# A nanobody against ribosomal protein L25

The starting design was a nanobody that laid all three CDR loops against the strands and neighbouring loops of 50S ribosomal protein L25 from Buchnera aphidicola. Every structure and every change in binding described here came from computation, not experiment.

Target: MIIIYGEERIHTGKSASRRLRKNNNQIPSIIYGPKKPILHISLDHNTVFHLQQNNNFNNCLLTIKIAHKSYVVSVHAVQRHCFKKKILHIDFLYQ

Starting nanobody: QVQLQESGGGLVQAGGSLRLSCAASGNTFDIRMLGWYRQAPGKEREFVAAIYVDGITNYADSVKGRFTISRDNAKNTVYLQMNSLKPEDTAVYYCASIISDYWGQGTQVTVSS

Predicted complex (target, then binder):
Amino acid sequence: MIIIYGEERIHTGKSASRRLRKNNNQIPSIIYGPKKPILHISLDHNTVFHLQQNNNFNNCLLTIKIAHKSYVVSVHAVQRHCFKKKILHIDFLYQ
Amino acid sequence: QVQLQESGGGLVQAGGSLRLSCAASGNTFDIRMLGWYRQAPGKEREFVAAIYVDGITNYADSVKGRFTISRDNAKNTVYLQMNSLKPEDTAVYYCASIISDYWGQGTQVTVSS
Repeated sequence: MIIIYGEERIHTGKSASRRLRKNNNQIPSIIYGPKKPILHISLDHNTVFHLQQNNNFNNCLLTIKIAHKSYVVSVHAVQRHCFKKKILHIDFLYQ
Repeated sequence: QVQLQESGGGLVQAGGSLRLSCAASGNTFDIRMLGWYRQAPGKEREFVAAIYVDGITNYADSVKGRFTISRDNAKNTVYLQMNSLKPEDTAVYYCASIISDYWGQGTQVTVSS
């Protein structure tokens, strides 16, 4: 079971998303699914990038820990930069 | 680069129905999750409903059972069917690309009692 620590995003506007990426290495992400609220989160880019290179990330269930809460999720979509080795956004699905 | 164009707002009597439409264009990544927010005069903008490209929907508690969001992925158009409208539903309704933080200009919905 892969465990990733993240933070809940209070502000999800254009400026907040830009600061998240510019203040380095955070990936804005969502957790969505039926009958559960959409949760906006951020994850460390280097951590996620490393996990993807080991091919564990996209193929298994993940636990995302935010403060003292845990969410079991799967990766539904990954948005990547077309030129750089940079992840722009991840859509997670509640399990 | 995302463009969102709302239509379908208007004046309706309480208990009536309206259907809002939002035509979206832009990068396929930026329009994966589309939705609606609303803002009444003197109030903060509030979430109404969202739909992901796979069809999964989310609703605010205040509209569950009365509003239905749907989308046509071939046309990149999202719809909000609003039934059993109440005066407290009066607001400007904004279409939104939730992931990319783009917003439309809004369409006024006014529910008279």

Numbering runs sequentially along each chain, without an antibody scheme. In CDR1, binder F29 rested on target Q79, and binder R32 formed a salt bridge with target D91. CDR2 gathered around target Y32 and the loop following it, while CDR3 reached target G13, I30 and H89. Each mutant was built on the best design so far, called the template, and compared with it.

## CDR1 and CDR2 around target Y32

The first substitution was M to L at position 33, where methionine lay across target I30, Y32 and I38. With leucine in place, predicted binding rose, and this mutant became the template. Leucine kept only the I38 contact, but binder D54 gained a hydrogen bond to target H76, and binder I56 reached target L93. A shorter, less flexible side chain may have let the neighbouring loop settle.

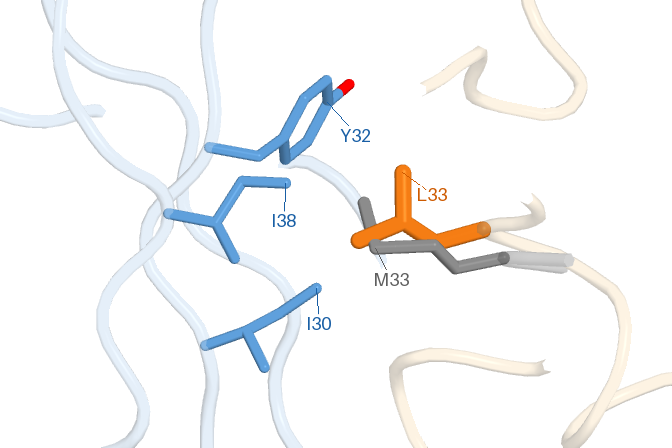
M to L at position 33 beside target I30, Y32 and I38, with the old side chain gray, the new one orange and target residues blue. These views use one predicted model apiece and draw its polar contacts as dashes; the discussion ignores those that don't recur across predictions.

Next came Y to F at position 52 and I to R at position 56. The tyrosine had touched target Y32 and H76 and hydrogen-bonded to D91; the isoleucine had covered target Y32, G33, P34 and L93. Put simply, the pair was predicted to make the binder stick far less tightly. No reliable bound arrangement emerged. Losing the hydroxyl or putting a charge on a largely nonpolar patch could each have been responsible.

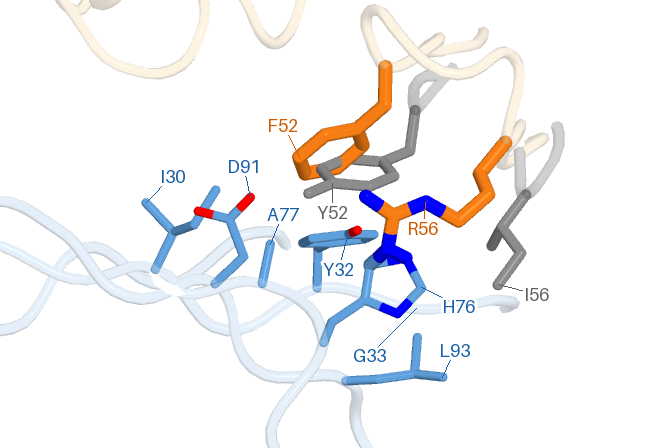
Y to F at position 52 and I to R at position 56, near target Y32, H76, D91 and L93.

The third mutant combined F to Y at position 29, I to L at position 31 and D to S at position 101. The phenylalanine had rested on target Q79, the isoleucine had no steady partner, and the aspartate hydrogen-bonded to target T12. Probably, by the prediction, these left binding about as tight, and the template stayed. Tyrosine added hydrogen bonds to target H89 and D91, and serine added one to the T12 backbone, so extra contacts did not guarantee a gain.

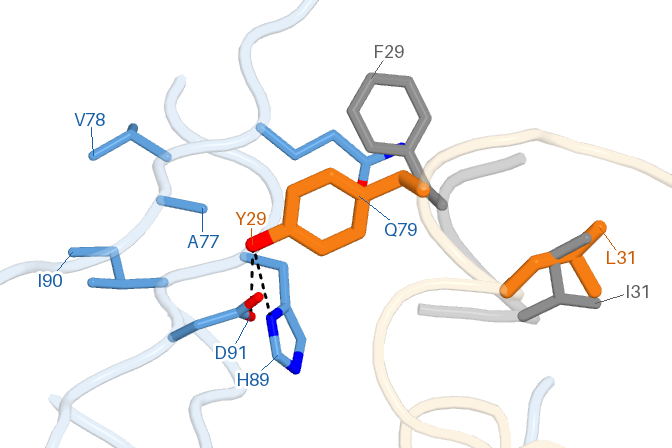
F to Y at position 29 and I to L at position 31, with target V78, Q79, H89 and D91.

D to S at position 101 then returned, with Y to D at position 52 and T to Y at position 57. The old residues had engaged, respectively, target T12, the Y32/H76/D91 cluster and, faintly, G33 and P34. The combination appeared beneficial to predicted binding, and all three were carried forward. Aspartate hydrogen-bonded to target Y32 and H76, serine again bonded to the T12 backbone, and the new tyrosine stayed peripheral. Binder L33 shifted from target I38 to Y32. A short acceptor plausibly suited the Y32/H76 pair, though no substitution was isolated.

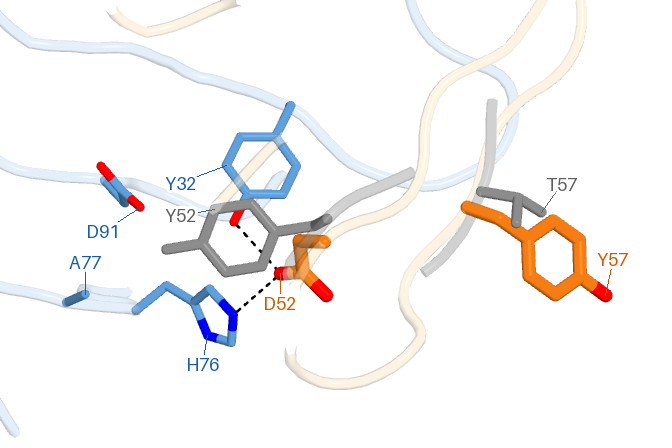
Y to D at position 52 and T to Y at position 57, near target Y32, H76 and D91.

## Target I38 and the loop before it

A to V at position 50 enlarged a residue that only grazed target I38. With valine in place, predicted binding fell sharply. Valine pressed against I38, but framework residue F47 of the binder lost that contact, and binder N58 lost its bond to the target G33 backbone. The extra bulk probably propped the surfaces apart.

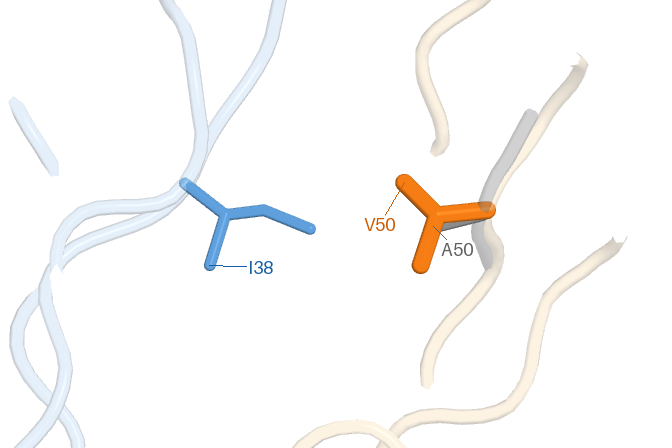
A to V at position 50, beside target I38.

Another mutant carried F to L at position 29, N to E at position 58 and S to D at position 101. The phenylalanine by now spanned target A77, V78, Q79, H89 and D91; the asparagine bonded to the backbone of target G33, K35 and K36; and the serine held target T12. Put simply, the modelled binder stuck less tightly. Leucine reached only H89, glutamate kept only the K35 backbone bond, and aspartate lost the T12 backbone bond. Any of these losses might have mattered.

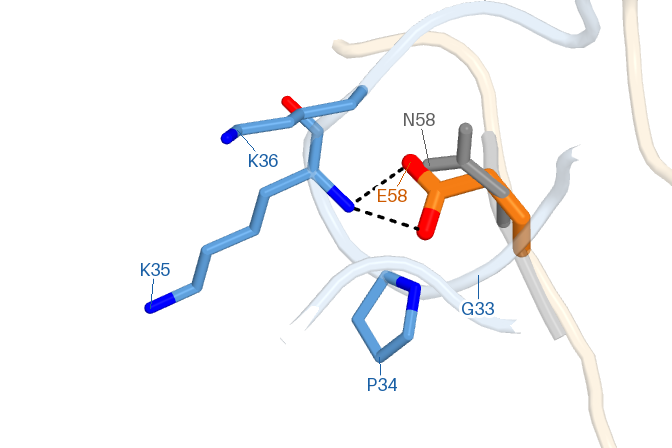
N to E at position 58, along target G33, P34, K35 and K36.

L to M at position 33 restored the original residue where leucine touched target Y32. Probably, on the modelling, this left the binder holding far less tightly. Methionine touched both Y32 and I38, but binder I56 and N58 lost contact with target P34. As in the first mutant, methionine's wider reach seemed to come at the expense of CDR2.

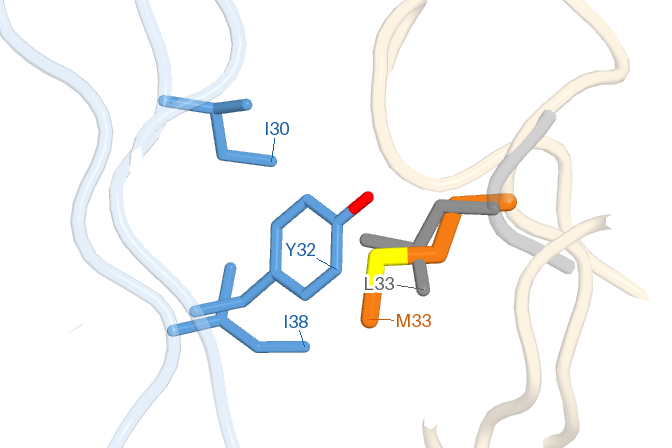
L to M at position 33, among target I30, Y32 and I38.

F to M at position 29, L to H at position 33 and Y to N at position 57 came together. They replaced the ring over target A77 to Q79, the leucine against target Y32 and a tyrosine skimming target G33 and P34. The set appeared strongly detrimental to predicted binding. Methionine retained only target Q79 and H89, histidine met I30 and Y32, and asparagine remained marginal. Reduced coverage and a polar ring in a greasy spot were both plausible causes.

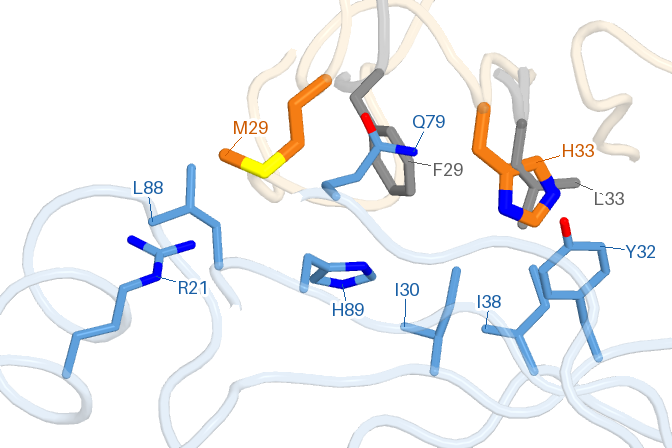
F to M at position 29 and L to H at position 33, with target I30, Y32, Q79 and H89.

## CDR3 at the target T12 loop, and CDR1 on the strands

S to G at position 101 removed a side chain that hydrogen-bonded to target T12. With glycine in place, predicted binding fell steeply, and the model gave no dependable placement. Losing the hydroxyl, loosening CDR3, or both could explain this.

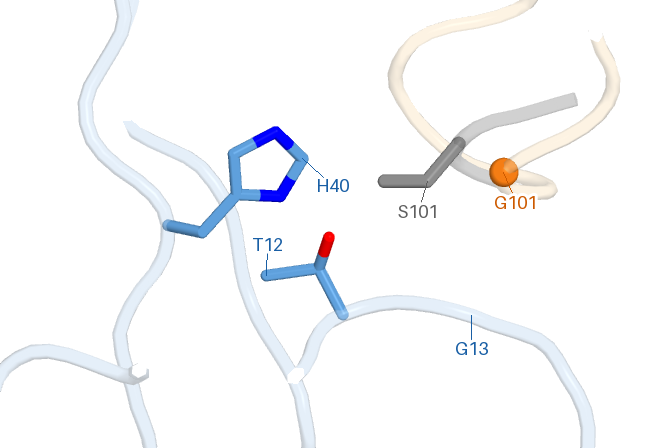
S to G at position 101, overlaid on the template's pose near target T12, G13 and H40.

L to F at position 33 put a ring where leucine met target Y32. Put simply, it was predicted to make the binder stick much less tightly. The complex could not be placed with confidence. Phenylalanine was presumably too bulky for the space among target I30, Y32 and I38.

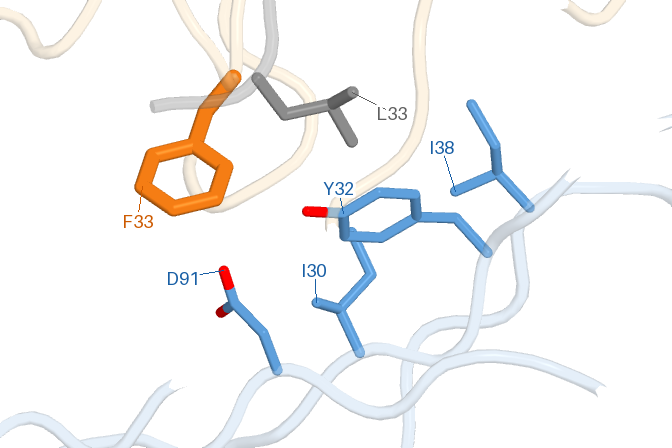
L to F at position 33, overlaid on the template's pose with target I30, Y32 and I38.

F to Y at position 29 was tried again, now with S to N at position 100. The phenylalanine covered target A77 to Q79, H89 and D91, while the serine merely brushed target T12, G13 and K14. Probably, as computed, the pair left the binder holding more tightly, and it became the template. Tyrosine kept the ring's contacts and hydrogen-bonded to target H89, D91 and the backbone of A77 and D91. Asparagine reached the target helix, touching K14 and bonding to S17. Either could have helped, although this tyrosine had earlier been part of a neutral mutant.

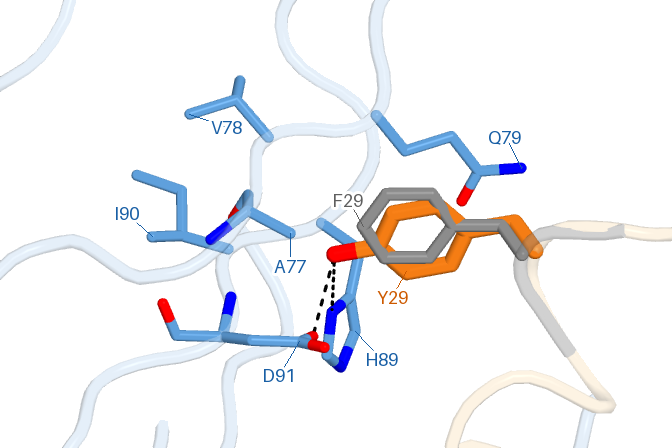
F to Y at position 29, with target A77, V78, Q79, H89 and D91.

## Target H76 and the edges of the site

D to H at position 52 was paired with Y to T at position 57. The aspartate had bonded to target Y32 and H76, and the tyrosine had skimmed target G33 and P34. The pair appeared detrimental to computed binding. Histidine still touched Y32 but bonded to target D91 instead, and binder Y29 lost target A77 and V78. With position 57 still marginal, the larger ring at 52 was the likelier cause.

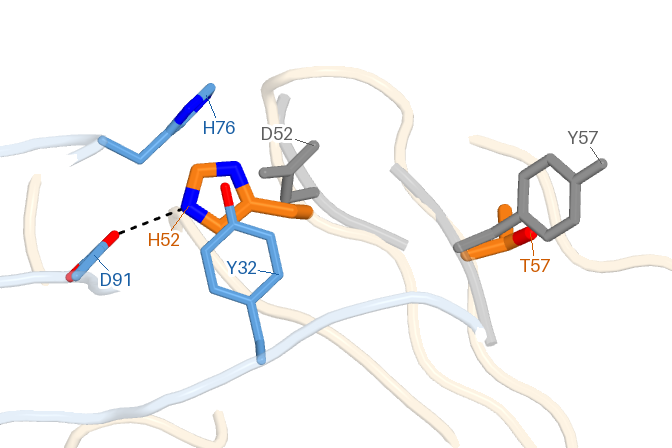
D to H at position 52 and Y to T at position 57, near target Y32, H76 and D91.

The following mutant had R to Y at position 32, I to Q at position 98 and N to H at position 100. These residues had supplied the salt bridge to target D91, a nonpolar contact with target I38 and the bond to target S17. With all three in place, predicted binding dropped heavily. No trustworthy complex resulted, so the loss could not be apportioned, although tyrosine could not have supplied arginine's charge.

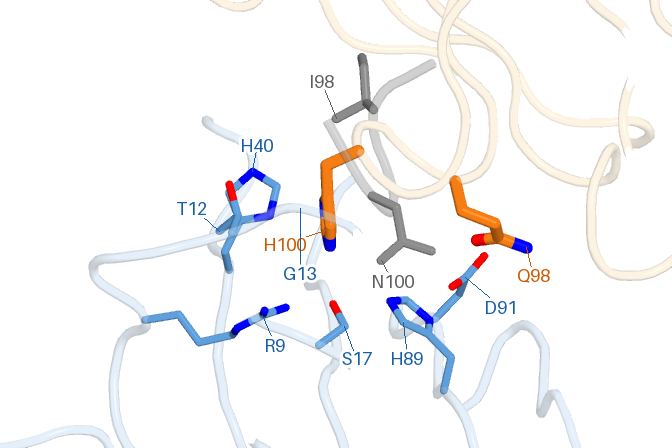
N to H at position 100 and I to Q at position 98, with target T12, S17 and H40.

D to G at position 52 and I to L at position 98 altered the partner of target Y32 and H76 and a residue resting on target I38. Put simply, the modelled binder stuck far less tightly. Glycine made no lasting contact, and leucine left I38, bonding through its backbone to target H40. Binder Y29 also lost its bond to target A77, suggesting that the disturbance spread.

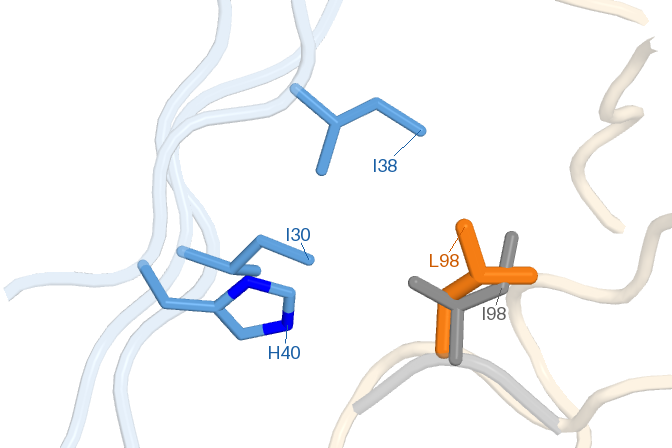
I to L at position 98, near target I30, I38 and H40.

Y to S at position 29 and N to S at position 100 shortened the residues holding the target H89/D91 patch and the helix at K14 and S17. Probably, by the prediction, they left the binder gripping much less tightly. The first serine reached only target Q79, and the second hardly met the target. Both seemed too short for their gaps.

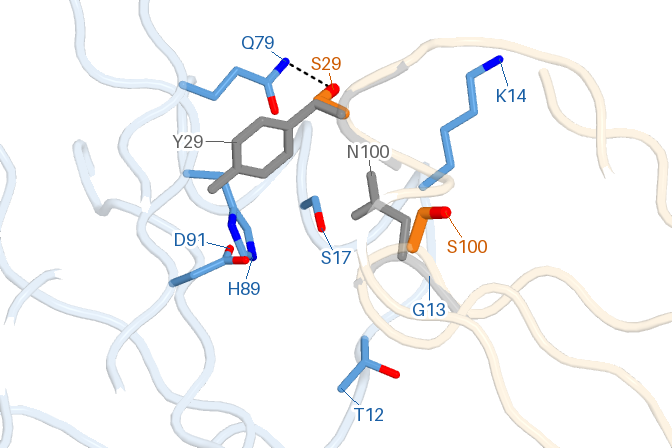
Y to S at position 29 and N to S at position 100, with target K14, S17, Q79, H89 and D91.

N to Q at position 58, N to L at position 100 and S to N at position 101 changed the residues bonded to the target G33 to K36 backbone, S17 and T12, respectively. Together they appeared severely detrimental to predicted binding. Glutamine kept only the K36 bond and leucine could not bond to S17, while the new asparagine still held T12. That pointed toward positions 58 and 100 without separating them.

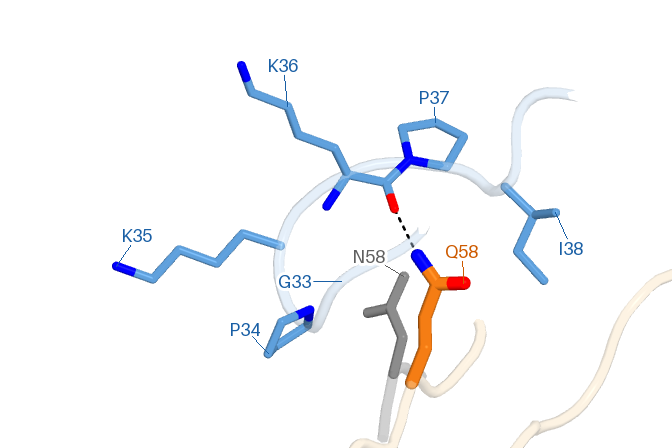
N to Q at position 58, along target G33, P34, K35 and K36.

N to E at position 27, A to L at position 50 and S to F at position 101 replaced residues that grazed target Q79, grazed target I38 and bonded to target T12. With these in place, predicted binding fell a long way, and no convincing pose was found. Crowding was plausible, since even valine had been costly at position 50.

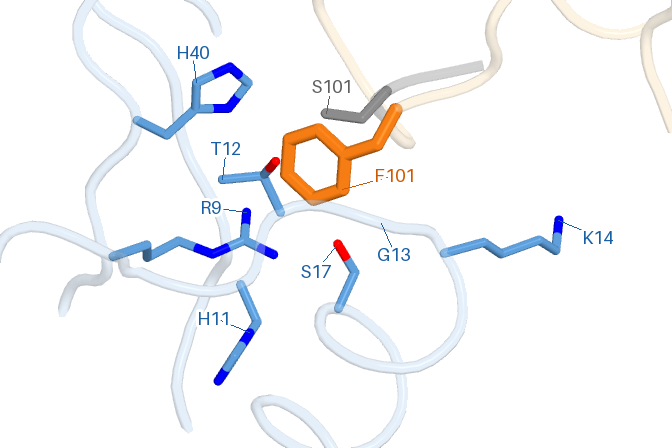
S to F at position 101, overlaid on the template's pose near target T12, G13 and K14.

N to I at position 27, I to E at position 56 and S to R at position 101 also came as a set. The asparagine had brushed target Q79, the isoleucine had covered target Y32, P34, H76 and L93, and the serine had held target T12. Put simply, the binder was predicted to stick far less tightly. Its placement was uncertain, but a charge on the nonpolar patch and a long side chain beside T12 were reasonable suspects.

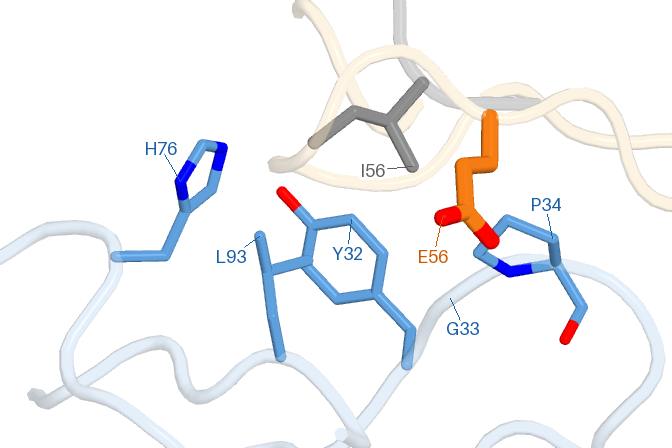
I to E at position 56, overlaid on the template's pose with target Y32, P34, H76 and L93.

## The interface as a whole

The best design was the mutant that introduced tyrosine at 29 and asparagine at 100. It also carried leucine at 33, aspartate at 52, tyrosine at 57 and serine at 101. It was predicted to bind far better than the start, with a confidently modelled interface.

Final nanobody: QVQLQESGGGLVQAGGSLRLSCAASGNTYDIRLLGWYRQAPGKEREFVAAIDVDGIYNYADSVKGRFTISRDNAKNTVYLQMNSLKPEDTAVYYCASIINSYWGQGTQVTVSS

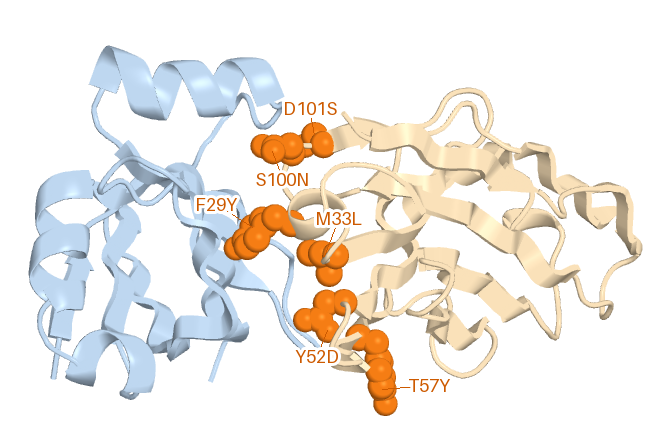
The final complex, with the target pale blue, the binder pale orange and side chains differing from the start as orange spheres.

The predictions favored an aromatic ring at binder position 29, with tyrosine able to bond to target H89 and D91, and retained arginine at 32 opposite D91. Around target Y32 and I38 they favored a close fit: leucine at 33, alanine at 50 and isoleucines at 56 and 98. Short polar side chains suited the rest, with aspartate at 52 for target Y32 and H76, asparagine at 58 for the loop backbone, asparagine at 100 for S17 and serine at 101 for T12.

The clearest things to avoid, each tested alone, were methionine or phenylalanine at 33, valine at 50 and glycine at 101. Combined substitutions argued more tentatively against charge at 56, longer side chains at 58, bulk at 101 and losing the ring at 29.